Scientist: The target is a phosphopantetheine-binding protein from Flavobacteriaceae.

Target sequence: SSADVIQLEYIAPTDEIEEKLVAIWEDILGLEKIGVTDNFFELGGNSLKATVLINRINRAFDTRFSIQDLYKTQDIIGVSKKLKFIVFQNQLAVETADDLDEILI

Starting nanobody, numbered sequentially: QVQLQESGGGLVQAGDSLRLSCAASGRISSILLMGWFRQAPGKEREFVAASLWENFYADSVKGRFTISRNNAKNTVYLQMNSLKPEDTAVYYCVAIPVADSDDPDVIRFATYWGQGTQVTVSS

A model of the two together, with the target as the first chain:
Amino acid sequence: SSADVIQLEYIAPTDEIEEKLVAIWEDILGLEKIGVTDNFFELGGNSLKATVLINRINRAFDTRFSIQDLYKTQDIIGVSKKLKFIVFQNQLAVETADDLDEILI
Amino acid sequence: QVQLQESGGGLVQAGDSLRLSCAASGRISSILLMGWFRQAPGKEREFVAASLWENFYADSVKGRFTISRNNAKNTVYLQMNSLKPEDTAVYYCVAIPVADSDDPDVIRFATYWGQGTQVTVSS
């Protein structure tokens, strides 16, 4: 297929949550033009920067996103999906299941 | 500042289909979620379906109801097939747009509900 031409390229944010996460990622990593599928740890992230990232996310979205959540997702798309579902649950008081990663999808 | 207008409710027989529509208007920034809840007489309002990055459904409607969304028109639809008397309820549209924030480091969300449309399924 055409994977070599497309999969190594930049994938832009498509909504305001992804845009906010890109801004946070870029600030913490000191990089520009971060794509939503770029792996945080491959971009130079580490456990110290991950802690800062989590604090920024939780402040920005008023959530309890954890470092374990970051290790399970590792890129902006994954974080965005989890955050979107958390917002859905919080705003609409939808029952939270014991396995948030499974029911959130 | 956002208004939601539902349409498509009515009285039908068990086994029939109905299609609900809900259009958002007013001052609309990006809408994170559009969806449907319902409330039967004497019961709590309950989740039916939501359109986020993919579609989510309550167990009671899976396989019978289909949510779809036209982002360009800020409109959400609920196709309800194989209707049962238990589906009788007022159906409410919900939308969660991003709200304005004075703090550039914070994202805020607002929740808007429609007035509801009655769906009655007779046996």

Colleague: All structures and effects here come from prediction; no binding was measured.

Scientist: What do p.Leu52Phe, p.Val98Ile and p.Asp105Pro do to the binder? In CDR2, Leu52 rests on the target's Lys84 and Phe88. In CDR3, Val98 meets target Glu16, and Asp105 grazes Lys20 and Ala60.

Colleague: Predicted binding is weaker, so the starting design remains the parent. Phe52 keeps the same partners, Ile98 adds target Ile17, and Pro105's backbone hydrogen-bonds to Lys20. These contacts don't explain the loss.

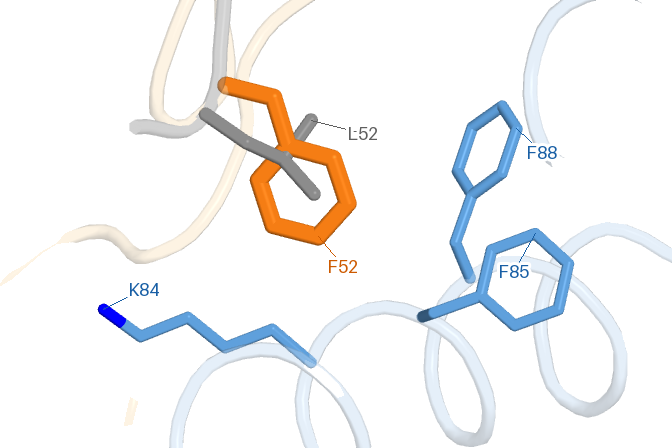
p.Leu52Phe beside target Lys84, Phe85 and Phe88, with the old side chain gray, the new orange and the target blue. Here and below, any dashes link polar atoms that lie close in one sampled model; the description keeps to bonds found in a majority of the models.

Scientist: And p.Glu54Lys with p.Phe56Leu, in CDR2? Glu54 has no lasting contact, while Phe56 lies against target Leu104.

Colleague: Computed binding goes up, making this the parent. Leu56 settles on target Phe85 and Phe88, and Lys54 brushes Glu102 and Ile103. Replacing a negative charge near that glutamate may help, though neither swap is isolated.

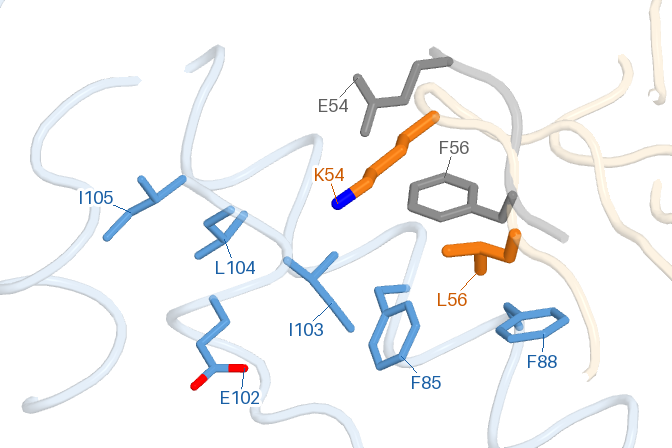
p.Phe56Leu and p.Glu54Lys with target Phe85, Phe88, Glu102 and Ile103.

Scientist: What about p.Leu32Trp, p.Arg108Leu and p.Phe109Tyr? CDR1's Leu32 contacts target Lys84 and Val87. In CDR3, Arg108 skims Ala60 and Asp62, and Phe109 covers Ile17, Phe61 and Val87.

Colleague: A predicted loss. Leu108 loses contact, Trp32 spreads onto target Ile17, Phe61 and Leu83, and Tyr109 leaves Ile17 to hydrogen-bond with the backbone of Phe61 and Asp62. The two larger rings may compete for one hydrophobic patch.

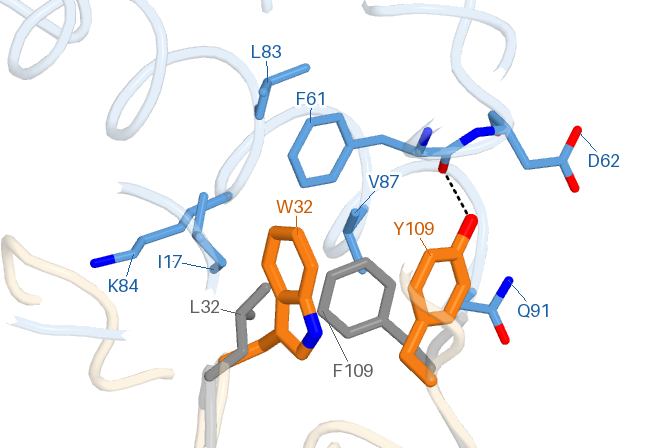
p.Phe109Tyr and p.Leu32Trp with target Ile17, Phe61, Asp62 and Val87.

Scientist: How do p.Trp53Phe, p.Val98Ile and p.Thr111His fare? Trp53 lies along target Lys81, Lys84, Ile103 and Leu104, hydrogen-bonding to Lys81's backbone. Val98 touches Glu16, and Thr111 hydrogen-bonds to Gln91.

Colleague: Predicted binding is stronger, and this becomes the parent. Phe53 gives up the hydrogen bond and target Leu104, while Ile98 stays on Glu16. His111 bonds to both Gln91's side chain and its backbone, and reaches Leu92, which may contribute.

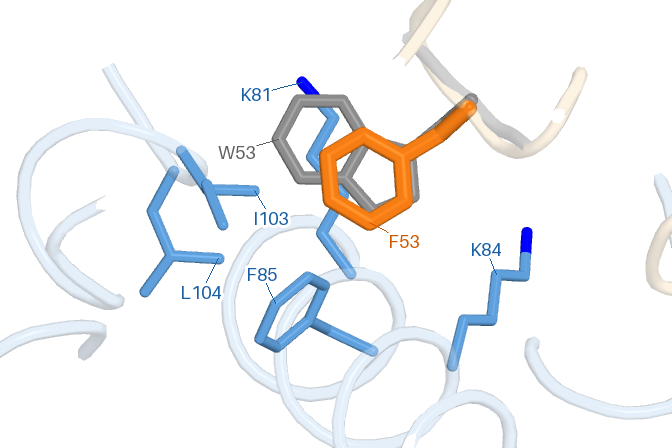
p.Trp53Phe with target Lys81, Lys84, Ile103 and Leu104.

Scientist: Consider p.Leu52Gln, p.Val94Tyr and p.Val106Leu. Leu52 sits against target Lys84 and Phe85, Val94 against Leu92, and Val106 lightly against Arg59 and Ala60.

Colleague: Computed binding drops sharply, and the binder shifts. Leu106 presses closer, but Gln52 trades target Phe85 for a hydrogen bond to Lys84's backbone, and Tyr94 leaves Leu92. Losing hydrophobic contacts plausibly outweighs the new bond.

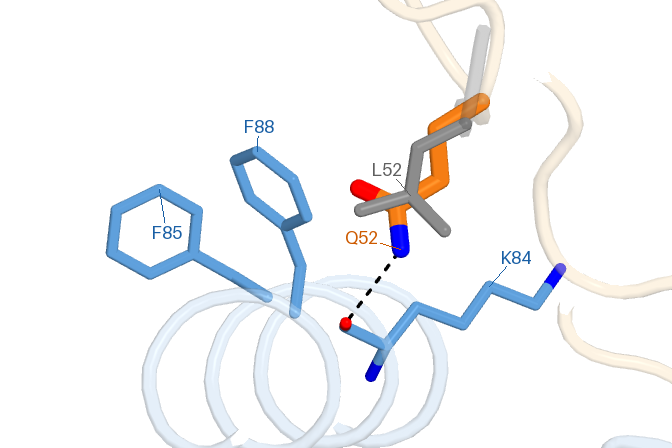
p.Leu52Gln with target Lys84, Phe85 and Phe88.

Scientist: And p.Lys54Arg, p.Ala110Gly and p.His111Thr? Lys54 brushes target Glu102 and Ile103, Ala110 grazes Gln91, and His111 holds Gln91 and Leu92.

Colleague: The set is predicted to be harmless, without displacing the parent. Arg54 leans on target Ile103, Gly110 loses contact, and Thr111 keeps only a hydrogen bond to Gln91. Either histidine's extra contacts matter little or another swap compensates.

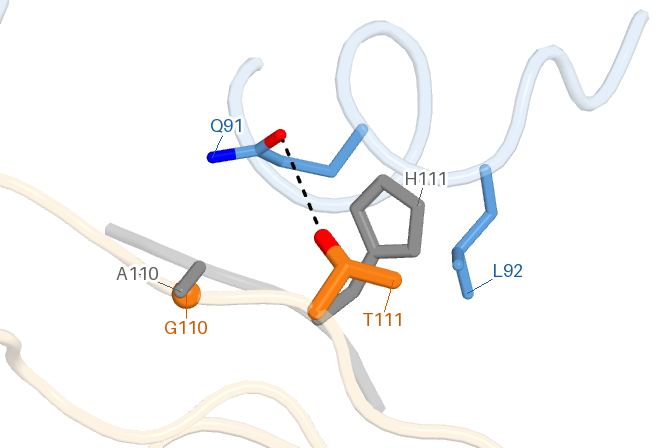
p.His111Thr and p.Ala110Gly with target Gln91 and Leu92.

Scientist: What of p.Leu33Ser, p.Leu52Glu and p.Pro104Val? Leu33 meets target Phe88, Leu52 meets Lys84 and Phe85, and Pro104's backbone hydrogen-bonds to Lys20.

Colleague: They are strongly disfavored by the calculation, which cannot place the binder reliably. Polar replacements for both leucines probably suit the target's aromatic surface poorly.

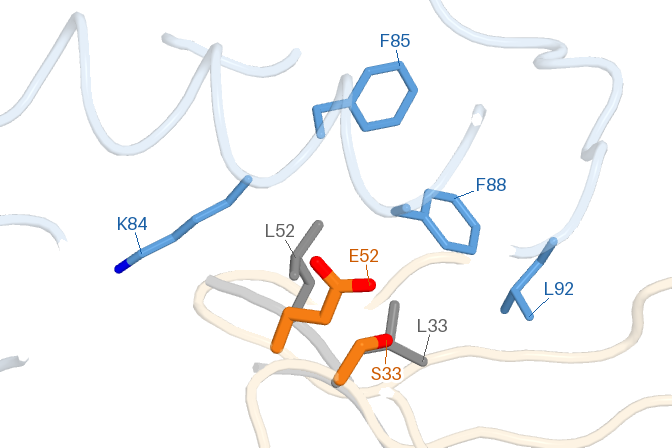
p.Leu52Glu and p.Leu33Ser, overlaid on the parent's pose, with target Lys84, Phe85 and Phe88.

Scientist: Take p.Ser30Asp, p.Phe53Trp and p.Val106Thr. Ser30 hydrogen-bonds to target Glu16, Phe53 contacts Lys81, Lys84 and Ile103, and Val106 skims Arg59 and Ala60.

Colleague: A large predicted loss, with no dependable arrangement. Earlier parents accommodate Trp53, so repulsion between Asp30 and target Glu16 is a likelier suspect.

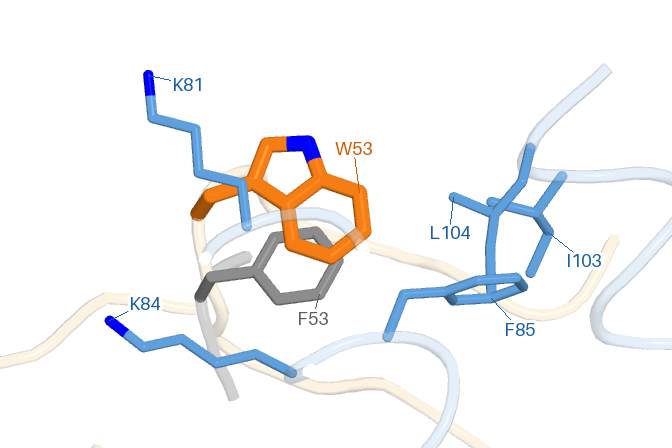
p.Phe53Trp with target Lys81, Lys84 and Ile103.

Scientist: What happens with p.Ser101Val and p.Val106Leu in CDR3? Ser101 has no stable partner, and Val106 just reaches target Arg59 and Ala60.

Colleague: Predicted binding is far weaker, and the placement is uncertain. The old contacts don't explain it; branched Val101 might alter the loop's shape.

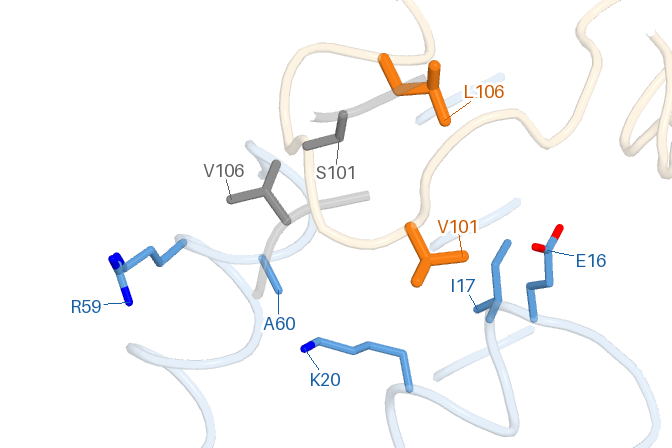
p.Val106Leu and p.Ser101Val, overlaid on the parent's pose, with target Lys20, Arg59 and Ala60.

Scientist: And p.Ser30Val, p.Phe53Leu and p.Pro104Leu? Ser30 and Pro104's backbone hydrogen-bond to target Glu16 and Lys20 respectively, while Phe53 rests on Lys81, Lys84 and Ile103.

Colleague: They are predicted to be very harmful. The binder docks differently, with Val30 on target Lys84 and Phe85, Leu53 on Phe85 and Gln89, and Leu104 on Asp15, Ile17 and Phe88. Removing a hydroxyl, an aromatic ring and a rigid proline together may undo the original fit.

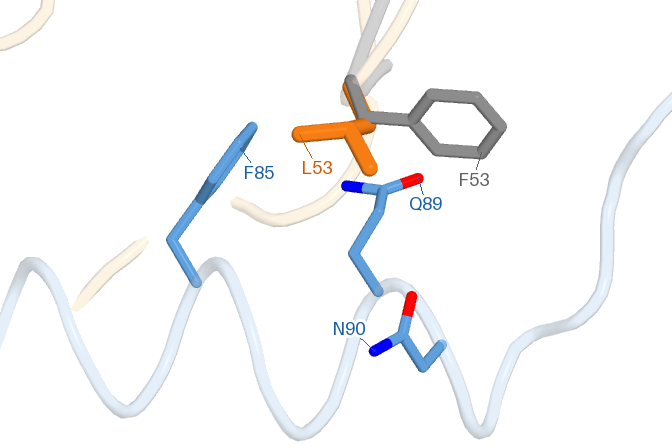
p.Phe53Leu, with the old binder overlaid on the new pose, beside target Phe85, Gln89 and Asn90.

Scientist: How about p.Leu56Phe, p.Ala99Leu and p.Val106Leu? Leu56 contacts target Phe85 and Phe88, Ala99 makes no regular contact, and Val106 grazes Arg59 and Ala60.

Colleague: A predicted gain, giving a new parent. Phe56 keeps both target phenylalanines, perhaps fitting better ring against ring. Leu99 stays clear, and Leu106 also brushes Lys20. Leu106 is evidently tolerable here, which points toward its companion swaps in the earlier losses.

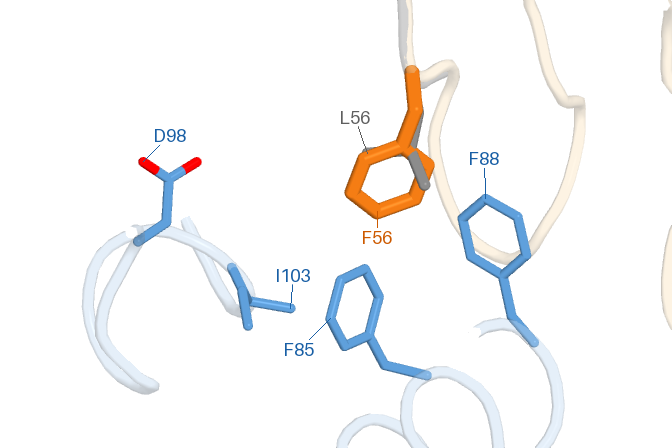
p.Leu56Phe with target Phe85, Phe88 and Ile103.

Scientist: What if p.Phe53Trp, p.Lys54Glu and p.His111Thr restore starting residues? Phe53 contacts target Lys81, Lys84, Phe85 and Ile103. Lys54 skims Glu102, Ile103 and Ile105, and His111 holds Gln91 and Leu92.

Colleague: Computed binding goes down. Trp53 loses target Ile103, Glu54 only grazes it, and Thr111 retains just a hydrogen bond to Gln91. Binder Phe56 also leaves Phe88. Thr111 appears in a harmless mutant, so the CDR2 swaps seem likelier causes.

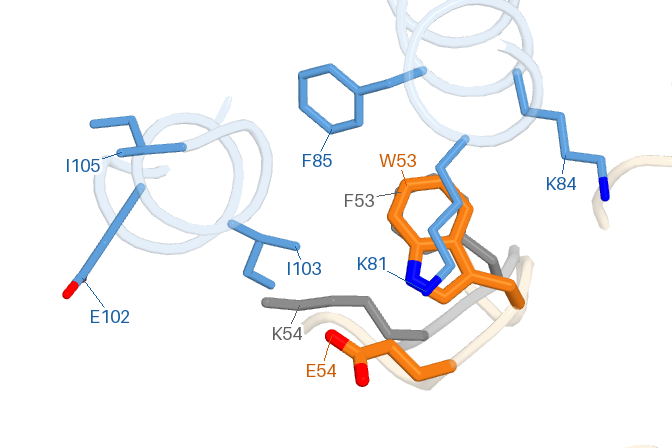
p.Phe53Trp and p.Lys54Glu with target Lys81, Lys84, Phe85, Glu102 and Ile103.

Scientist: And p.Leu52Tyr, p.Phe53Leu and p.Pro104Ala? Leu52 touches target Lys84 and Phe88, Phe53 spans Lys81, Lys84, Phe85 and Ile103, and Pro104's backbone bonds to Lys20.

Colleague: Predicted binding is much weaker. Tyr52 adds a hydrogen bond to target Lys84's backbone and Ala104 keeps the Lys20 bond, but Leu53 loses Phe85, and binder Arg108 releases Ala60. These modest changes only partly explain so large a drop.

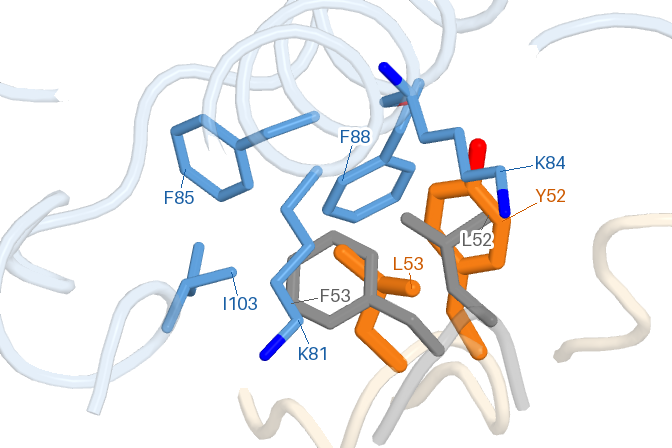
p.Phe53Leu and p.Leu52Tyr with target Lys81, Lys84, Phe85 and Phe88.

Scientist: What about p.Leu32Met, p.Ile96Leu and p.Arg108Phe? Leu32 lies on target Lys84 and Val87, Ile96 on Gln91 and Leu92, and Arg108 hydrogen-bonds to Ala60's backbone.

Colleague: The calculation heavily disfavors them and finds no trustworthy docking. Phenylalanine's side chain cannot donate a hydrogen bond, and even the conservative swaps may spoil a close fit.

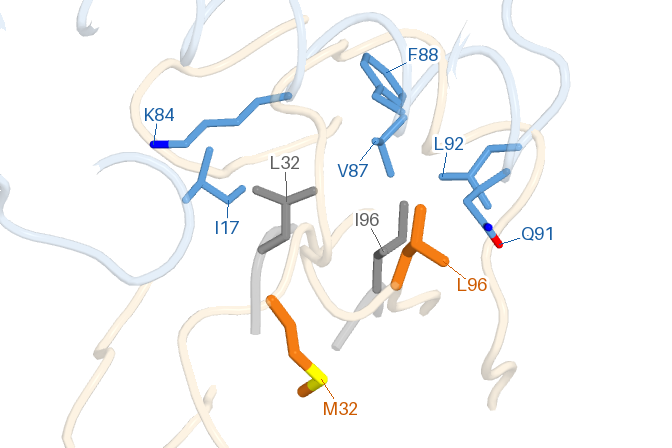
p.Ile96Leu and p.Leu32Met, overlaid on the parent's pose, with target Lys84, Val87, Gln91 and Leu92.

Scientist: Consider p.Ile96Phe with p.Asp105Gln. Ile96 contacts target Gln91 and Leu92, and Asp105 makes a salt bridge and a backbone hydrogen bond with Lys20.

Colleague: Computed binding falls steeply. Phe96 exchanges target Leu92 for Val87, and Gln105 merely skims Lys20 and Ala60. Neutral glutamine cannot form the salt bridge, and the ring may be too bulky, since CDR2 contacts slip too.

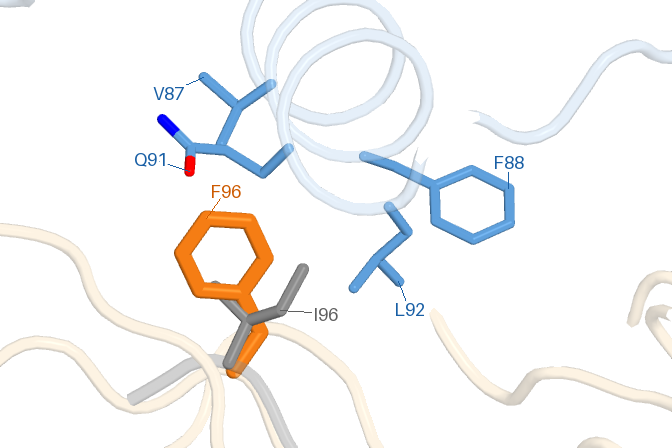
p.Ile96Phe with target Val87, Phe88, Gln91 and Leu92.

Scientist: And p.Phe53Gln, p.Lys54Arg and p.Arg108Phe? Phe53 nestles among target Lys81, Lys84, Phe85 and Ile103, Lys54 brushes Glu102, Ile103 and Ile105, and Arg108 bonds to Ala60's backbone.

Colleague: A large predicted loss, leaving the pose unresolved. Arg54 is tolerated earlier, so losing the ring at 53 or the hydrogen-bond donor at 108 probably matters more.

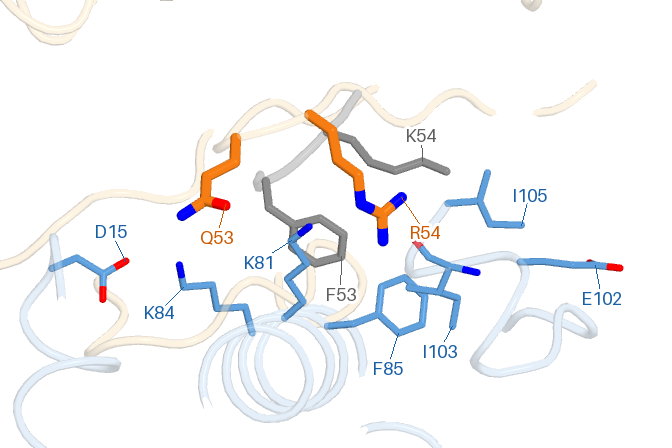
p.Phe53Gln and p.Lys54Arg, overlaid on the parent's pose, with target Lys81, Lys84, Phe85 and Ile103.

Scientist: What do p.Leu52Glu and p.Phe53Trp do together? Both old residues touch target Lys84, with Leu52 also on Phe88, and Phe53 on Lys81, Phe85 and Ile103.

Colleague: The pair is predicted to be very harmful. The binder shifts, Glu52 only grazes target Lys84, and Trp53 loses its hold. Despite the nearby lysine, this spot seems to need hydrophobic contact more than an opposite charge.

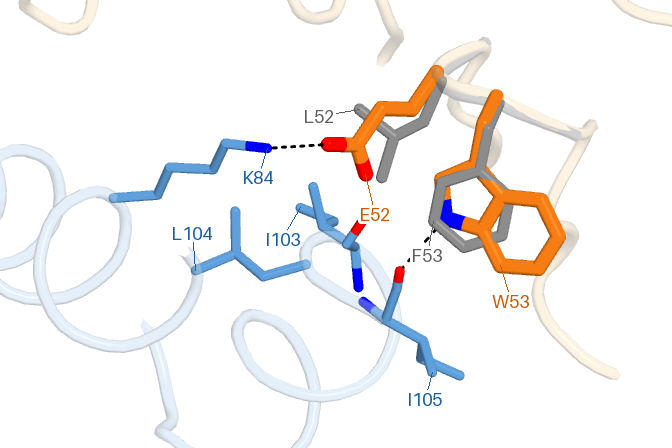
p.Phe53Trp and p.Leu52Glu, with the old binder overlaid on the new pose, beside target Lys84, Ile103 and Leu104.

Scientist: How about p.Ile107Tyr and p.Ala110Tyr? Ile107 tucks against target Ile17, Lys20 and Phe61, pairing backbones with Ala60. Ala110 lightly touches Gln91.

Colleague: Predicted binding is far weaker, with no credible placement. Either tyrosine may be too large, and crowding at 107 could break the backbone pairing.

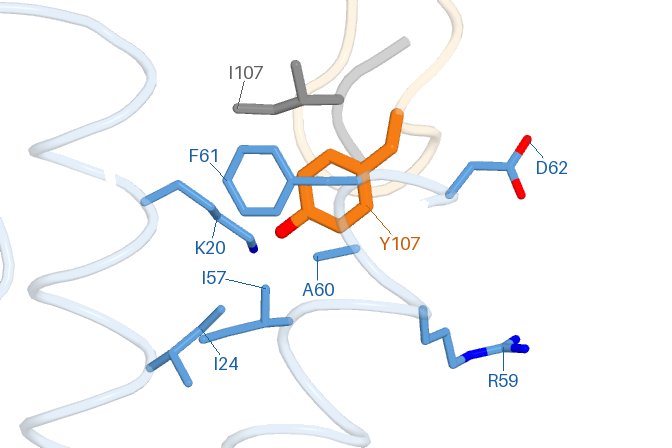
p.Ile107Tyr, overlaid on the parent's pose, with target Lys20, Ala60 and Phe61.

Scientist: And p.Leu52Trp, p.Pro104Glu and p.Arg108Gly? Leu52 meets target Lys84 and Phe88, Pro104's backbone bonds to Lys20, and Arg108 bonds to Ala60's backbone.

Colleague: They are strongly disfavored by the calculation, and no reliable complex emerges. Tryptophan may crowd the interface, while losing proline and gaining glycine could loosen CDR3.

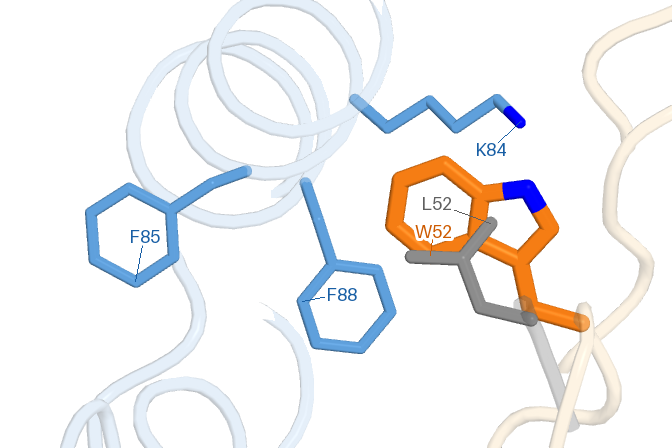
p.Leu52Trp with target Lys84, Phe85 and Phe88.

Scientist: Which design comes out best?

Colleague: The last parent, carrying p.Trp53Phe, p.Glu54Lys, p.Val98Ile, p.Ala99Leu, p.Val106Leu and p.Thr111His, with position 56 back at phenylalanine. Its predicted binding is far stronger than the start's, and its interface is confidently modelled.

Final sequence: QVQLQESGGGLVQAGDSLRLSCAASGRISSILLMGWFRQAPGKEREFVAASLFKNFYADSVKGRFTISRNNAKNTVYLQMNSLKPEDTAVYYCVAIPILDSDDPDLIRFAHYWGQGTQVTVSS

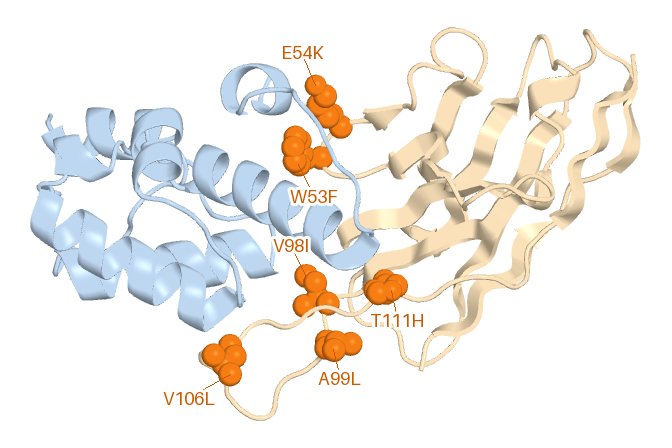
The final complex, with the target pale blue, the binder pale orange and side chains that differ from the start as orange spheres.

Scientist: So what does this target want from a binder?

Colleague: The predictions favor hydrophobic cover along the target helix from Lys81 to Leu92: leucines at binder positions 32, 33 and 52, phenylalanines at 53 and 56, Val94 and Ile96. They also favor binder Ile107 and Phe109 against target Ile17 and Phe61, with Pro104 alongside.

Around that core, the favored polar pairings are binder Ser30 with target Glu16, Asp105 with Lys20, Arg108 with Ala60's backbone, and histidine or threonine at 111 with Gln91. A positive residue suits binder position 54.

The predictions argue against polar or aromatic replacements at 52, nonaromatic residues at 53, bulky rings at 32, 94, 96 or 107, and acids facing the target's glutamates. Because the swaps come in groups, each single-position preference remains an inference.